User: How can a small helical binder cover an exposed, greasy patch while satisfying the charges at its rim? The target is a response regulator transcription factor from unclassified Candidatus Saccharibacteria, possibly just one domain, and the binder has 63 residues.

Target: MRISIIEDDQLISQMYRMKLESEGYDVDIADNGMNGIEMVTQTKPDLIILDYSLPDIDGSAVLREVRRNGSAKTTPVIVLTNMDSEEVAKELSKWNIYDYIVKVDLTPREVIARIKQALADHAKTTDKH

Starting binder: QRRRASERFTPEEREEILAEARQYAEENGSYWRYLLVLAERYGPLDFLEFFVEIIDELEAEAQ

Expert: The starting binder lays its third helix across target Leu11, Met15 and Met18, reaching Lys19 and Arg109, while its second helix meets the stretch from Lys103 to Pro108. All structures and binding changes here are computed, not measured.

User: Substitutions are always in the binder, and the residues they touch are the target's. One mutant combines serine 30 to asparagine, glutamate 40 to arginine, glutamate 57 to glutamine and glutamine 63 to aspartate. Ser30 grazes Thr107, Gln63 rests on Arg109, and neither glutamate makes steady contact.

Expert: Predicted affinity increases, making this the running best. Asn30 packs against Thr107, and Asp63 forms a salt bridge with Arg109. The charge pairing plausibly helps, though no substitution is isolated.

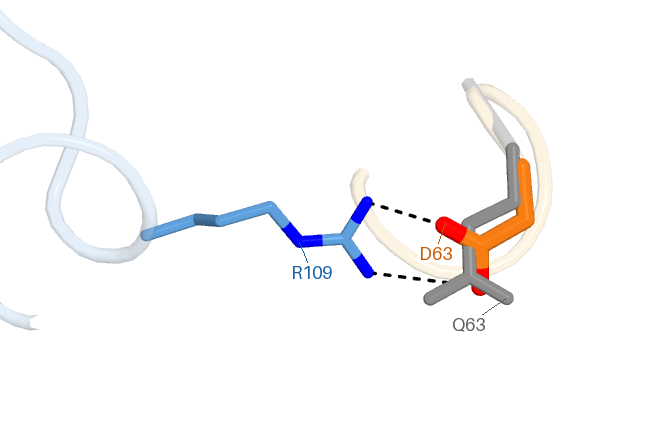
Glutamine 63 to aspartate beside Arg109, with the old side chain gray, the new orange and target residues blue. In every panel, a dashed line is a polar contact in that particular model; the description keeps to bonds found in a majority of the models.

User: What about arginine 2 to phenylalanine, leucine 48 to methionine and glutamate 49 to glutamine? Only Leu48 has steady contacts: Leu11, Gln14, Met15 and Met18.

Expert: These are predicted to destabilize the complex. Met48 keeps those partners and Gln49 brushes Met18, but binder Leu36 and Phe47 lose their packing. Flexible methionine may seat the helices differently.

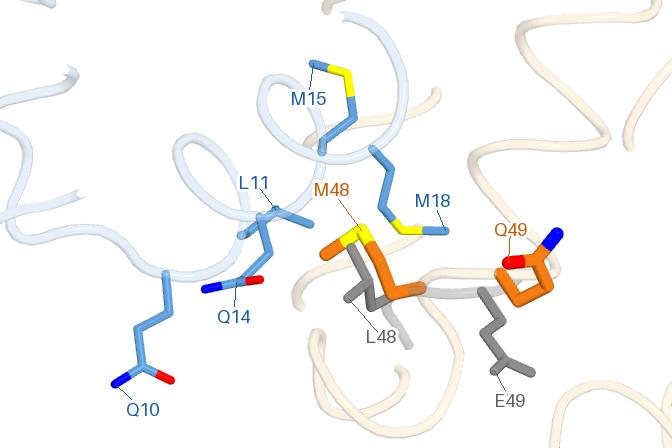
Leucine 48 to methionine and glutamate 49 to glutamine, near target Leu11, Gln14, Met15 and Met18.

User: And leucine 36 to alanine, leucine 45 to methionine and valine 52 to leucine? Leu36 contacts Val104, Leu45 skims Gln10 and Gln14, and Val52 sits on Met15 and Met18.

Expert: Predicted affinity decreases sharply, and no reliable binding arrangement emerges. Alanine may leave a gap while the larger leucine crowds the methionines.

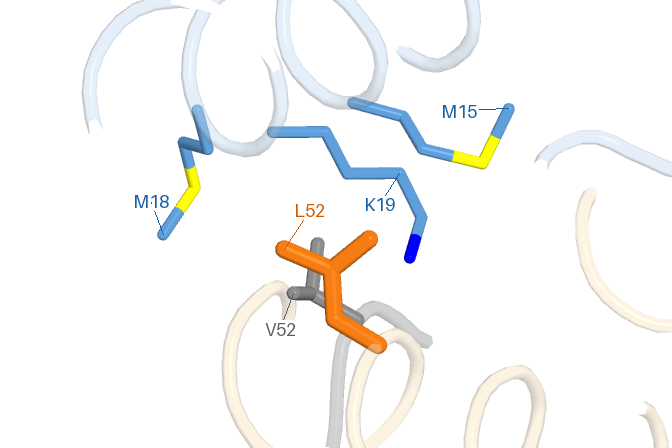
Valine 52 to leucine, near target Met15, Met18 and Lys19.

User: Take arginine 2 to phenylalanine, arginine 33 to proline and proline 44 to glycine. Neither arginine now holds a contact, while Pro44 touches Leu11.

Expert: The trio is predicted to stabilize the complex and becomes the running best. Pro33 packs on Val104, Gly44 only grazes Leu11, and Phe2 stays clear. Binder Leu45 gains Gln14 and Phe51 gains Ile12, although Asn30 and Trp32 each lose some packing. The helices may settle more snugly.

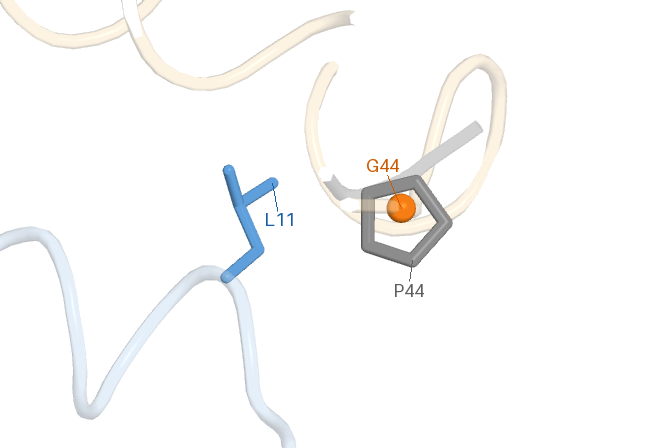
Proline 44 to glycine, beside target Leu11.

User: How about glycine 44 to methionine, aspartate 56 to glutamate and glutamate 59 to tryptophan? Gly44 brushes Leu11, both acids pair with Lys19, and Glu59 also packs and hydrogen-bonds with Arg109.

Expert: There is a large decrease in predicted affinity, with no trustworthy pose. Tryptophan cannot replace Glu59's salt bridge, which is one likely cost.

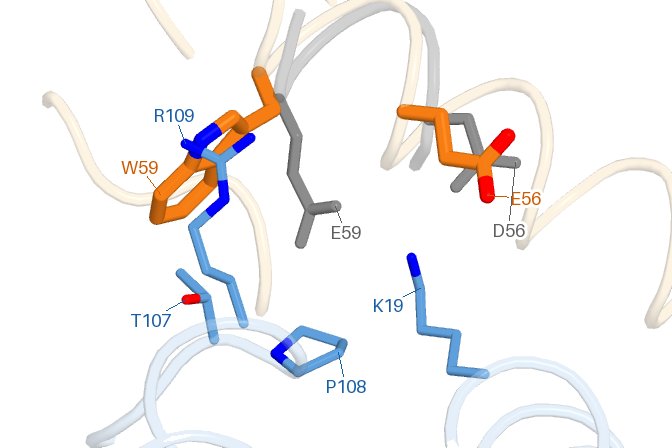
Glutamate 59 to tryptophan and aspartate 56 to glutamate, overlaid on the earlier pose near target Lys19 and Arg109.

User: Consider asparagine 30 to glutamine, leucine 36 to methionine, leucine 48 to methionine and phenylalanine 51 to tryptophan. Asn30 skims Thr107, Leu36 meets Val104, and Leu48 and Phe51 cover the patch around Leu11 and Met15.

Expert: They are predicted to destabilize the complex greatly. Gln30 hydrogen-bonds to Val104's backbone, but Met36 shifts to Ile12, Met48 loses Gln14, and Trp51 has no steady contact. The larger ring may not fit.

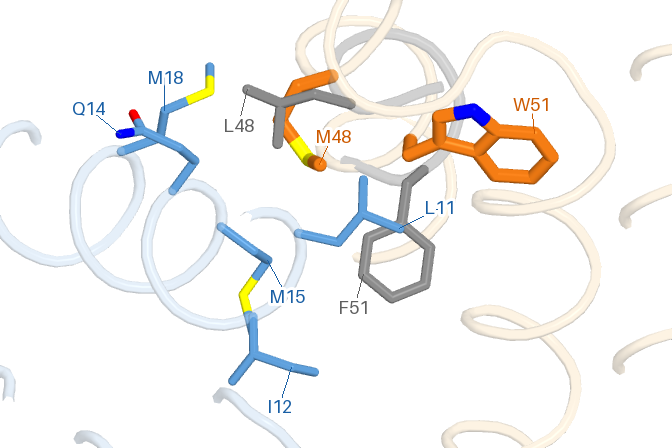
Leucine 48 to methionine and phenylalanine 51 to tryptophan, near target Leu11, Ile12, Met15 and Met18.

User: What of tryptophan 32 to leucine, glutamate 59 to aspartate and aspartate 63 to glutamine? Trp32 packs along Val104 and Leu106 to Pro108, hydrogen-bonding to the backbones of Lys103 and Leu106. Glu59 engages Lys19 and Arg109, and Asp63 pairs with Arg109.

Expert: Predicted affinity decreases. Leu32 touches only Pro108, Asp59 keeps Lys19 but loses a hydrogen bond to Arg109's backbone, and Gln63 gives up the salt bridge. New backbone bonds from binder Asn30 apparently cannot compensate.

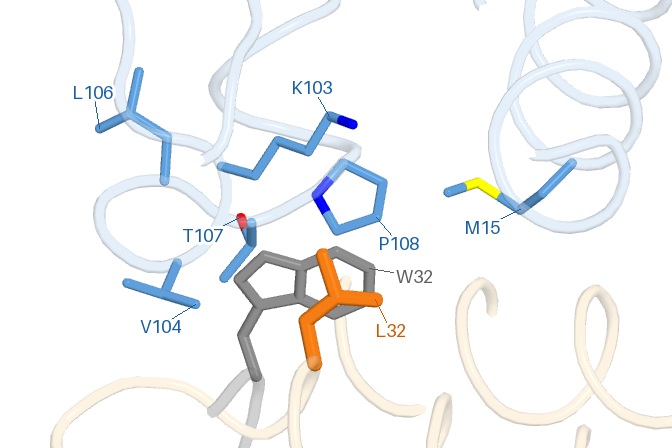
Tryptophan 32 to leucine, along target Lys103 to Pro108.

User: Suppose leucine 36 to tyrosine, phenylalanine 51 to lysine, glutamate 59 to glutamine and aspartate 63 to glutamate. Leu36 contacts Val104, Phe51 covers Leu11, Ile12 and Met15, and the acids pair with Lys19 and Arg109.

Expert: Predicted affinity decreases steeply, leaving the pose uncertain. Burying lysine among hydrocarbons is probably costly, as is neutralizing Glu59.

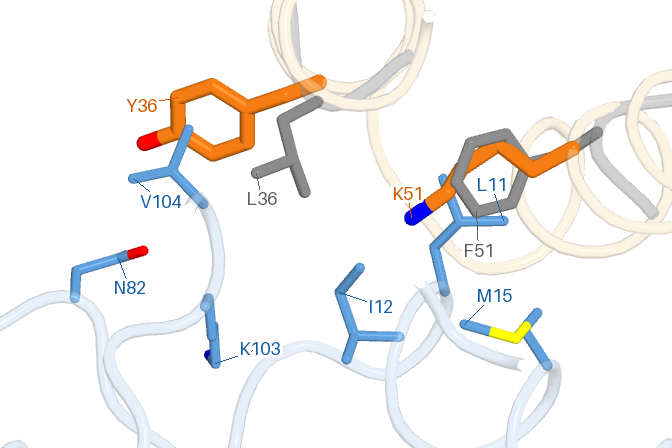
Leucine 36 to tyrosine and phenylalanine 51 to lysine, overlaid on the earlier pose near target Leu11, Ile12, Met15 and Val104.

User: And asparagine 30 to isoleucine, leucine 45 to valine, valine 52 to proline and glutamate 59 to valine? The originals touch, respectively, Thr107 lightly, Gln10 and Gln14, both methionines, and Lys19 and Arg109.

Expert: This mutant is predicted to destabilize the complex severely and finds no dependable placement. Proline may break the third helix, and Val59 offers no charge.

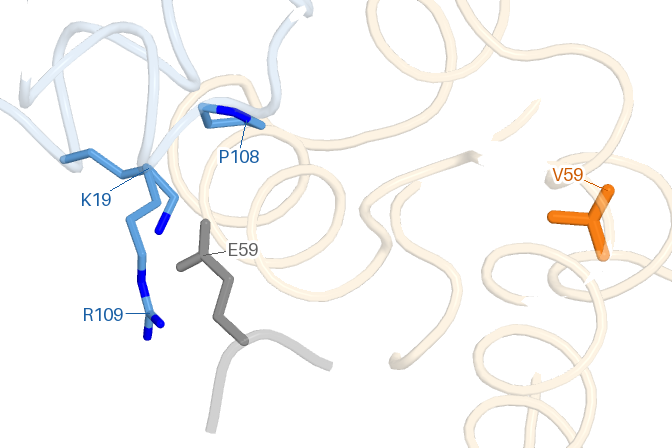
Glutamate 59 to valine, overlaid on the earlier pose near target Lys19, Pro108 and Arg109.

User: What about leucine 48 to glutamine with glutamate 59 to alanine? Leu48 spans Leu11, Gln14, Met15 and Met18, while Glu59 holds Lys19 and Arg109.

Expert: A large decrease in predicted affinity follows, without a credible pose. An amide on the greasy patch and a missing salt bridge could each contribute.

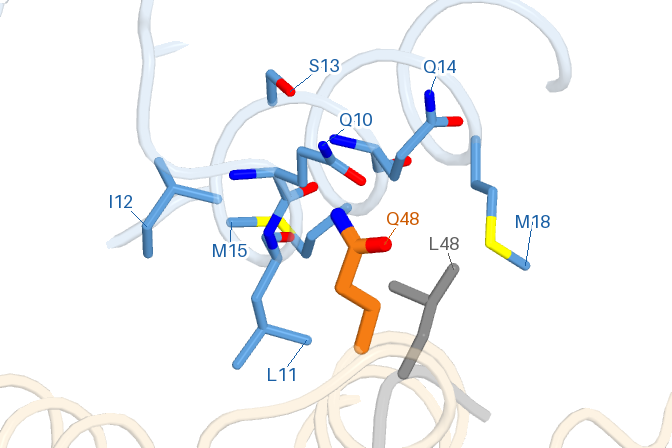
Leucine 48 to glutamine, overlaid on the earlier pose near target Leu11, Gln14, Met15 and Met18.

User: Take proline 33 to valine, alanine 39 to arginine, phenylalanine 47 to arginine and phenylalanine 51 to alanine. Pro33 meets Val104, Ala39 grazes Leu11, and both rings pack on Leu11.

Expert: These are predicted to destabilize the complex heavily, and the binder's position is unresolved. Target Leu11 probably loses its aromatic cover and faces charges instead.

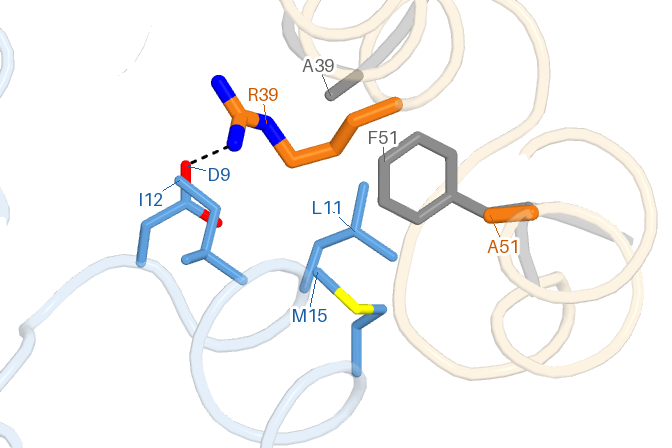
Phenylalanine 51 to alanine and alanine 39 to arginine, near target Asp9, Leu11, Ile12 and Met15.

User: How about leucine 36 to isoleucine and leucine 45 to histidine? Leu36 rests on Val104, and Leu45 on Gln10 and Gln14.

Expert: Predicted affinity decreases greatly. Ile36 merely brushes Ile12, and His45 has no lasting contact. Leucine's shape may matter at either position, beyond its hydrophobicity.

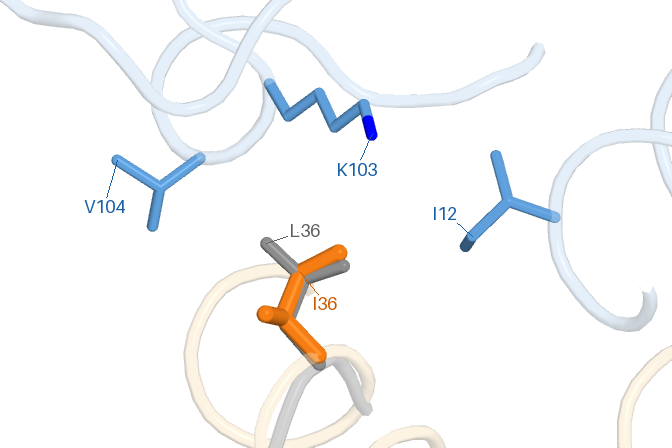
Leucine 36 to isoleucine, near target Ile12, Lys103 and Val104.

User: And arginine 14 to alanine with aspartate 63 to glutamine? Binder Arg14 has no steady partner on the target, while Asp63 pairs with Arg109.

Expert: The pair is predicted to destabilize the complex. Ala14 stays clear, and Gln63 hardly reaches Arg109. The lost salt bridge is the likelier cause, though Arg14 might support the binder's fold.

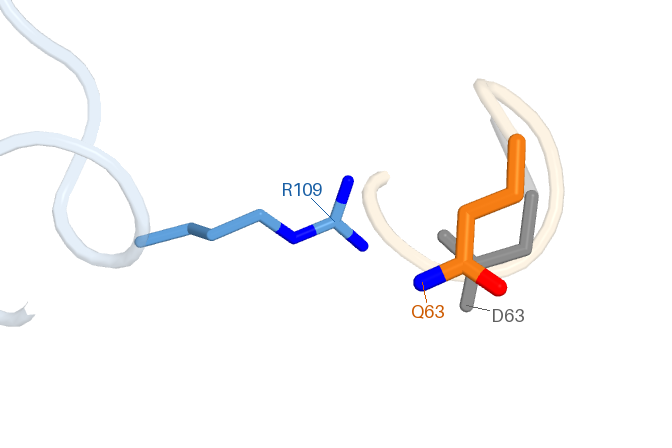
Aspartate 63 to glutamine, beside target Arg109.

User: Consider glutamate 16 to glutamine and tryptophan 32 to alanine. Glu16 makes no steady contact, while Trp32 packs and hydrogen-bonds along Lys103 to Pro108.

Expert: Predicted affinity increases, and this becomes the running best. Gln16 stays clear. Ala32 lacks tryptophan's hydrogen bonds but still packs on Val104, Leu106 and Thr107. Binder Asn30 now bonds to Val104's backbone, and Leu35 reaches Pro108. A small side chain may let its neighbours approach more closely.

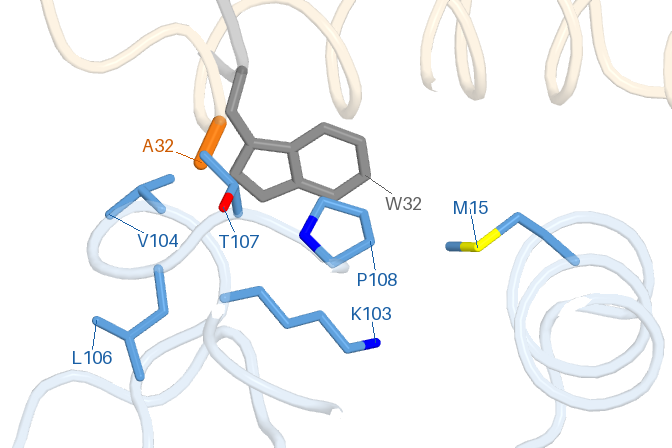
Tryptophan 32 to alanine, along target Lys103 to Pro108.

User: What of alanine 32 to leucine and leucine 45 to aspartate? Ala32 contacts Val104, Leu106 and Thr107, and Leu45 contacts Gln10 and Gln14.

Expert: Together they are predicted to destabilize the complex strongly. Leu32 again touches only Pro108, Asp45 loses contact, and binder Leu35 and Leu36 leave their partners. Leucine at 32 may offer neither alanine's close fit nor tryptophan's hydrogen bonding.

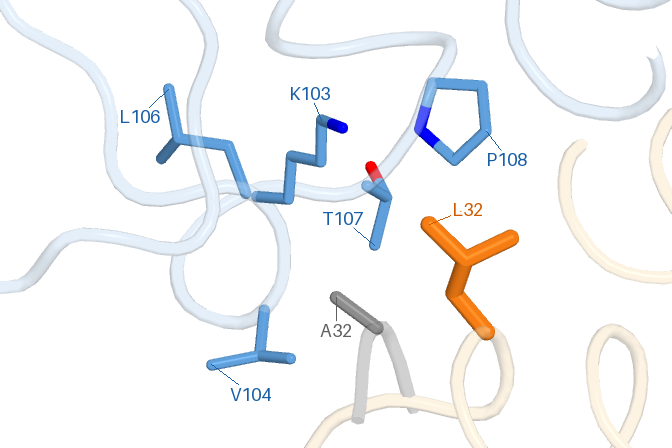
Alanine 32 to leucine, along target Lys103 to Pro108.

User: Suppose asparagine 30 to aspartate, isoleucine 55 to methionine and glutamate 59 to arginine. Asn30 bonds to Val104's backbone, Ile55 packs on Met15, Lys19 and Pro108, and Glu59 engages Lys19 and Arg109.

Expert: Predicted affinity decreases sharply, with no convincing pose. Arg59 would face positive charges, and aspartate cannot donate asparagine's hydrogen bond.

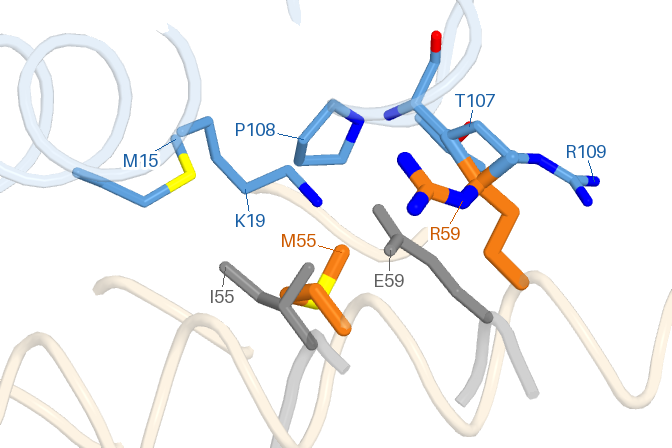
Glutamate 59 to arginine and isoleucine 55 to methionine, near target Met15, Lys19, Pro108 and Arg109.

User: And alanine 39 to glutamine, leucine 48 to arginine, valine 52 to threonine and glutamate 59 to tyrosine? Ala39 skims Leu11 and Ile12, Leu48 and Val52 cover the methionines, and Glu59 holds Lys19 and Arg109.

Expert: They are predicted to destabilize the complex severely, and no pose is reliable. Polar groups probably suit the greasy patch poorly, and tyrosine removes a charge pair.

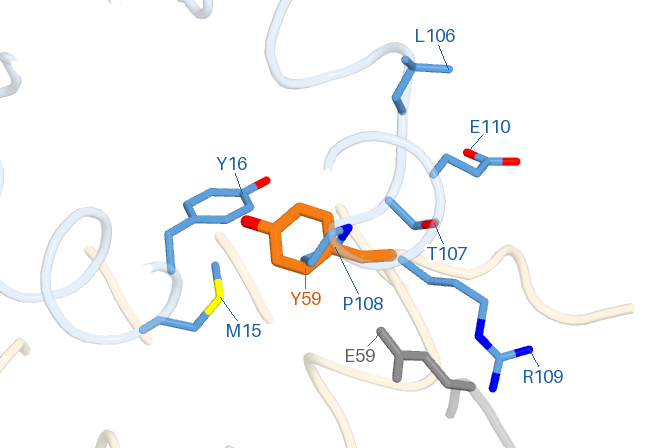
Glutamate 59 to tyrosine, overlaid on the earlier pose near target Met15, Pro108 and Arg109.

User: Which design is best overall?

Expert: The mutant that introduces Gln16 and Ala32, retaining Phe2, Asn30, Pro33, Arg40, Gly44, Gln57 and Asp63. Its predicted affinity is far above the start's, and its interface is modelled confidently.

Final binder: QFRRASERFTPEEREQILAEARQYAEENGNYAPYLLVLARRYGGLDFLEFFVEIIDQLEAEAD

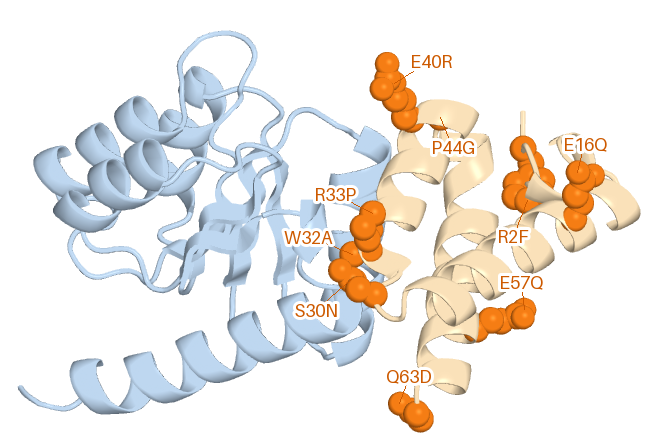
The final complex, with the target pale blue, the binder pale orange and side chains differing from the start as orange spheres.

User: What does this target want from a binder?

Expert: The predictions favor a fitted hydrophobic face, with binder Phe47, Leu48, Phe51, Val52 and Ile55 covering target Leu11, Ile12, Met15 and Met18, and Leu45 against Gln10 and Gln14. Along target Lys103 to Pro108, they favor a small binder residue at 32, supported by Asn30's hydrogen bond and packing from Tyr31, Pro33, Leu35 and Leu36. At the rim they favor acids, with binder Asp56 and Glu59 facing target Lys19, and Asp63 facing Arg109.

Since substitutions come in groups, individual roles remain inferences. Still, the predictions argue against polar or bulkier residues on the hydrophobic face, leucine at 32, replacing Leu36 or Leu45, and losing the negative charge at 59 or 63.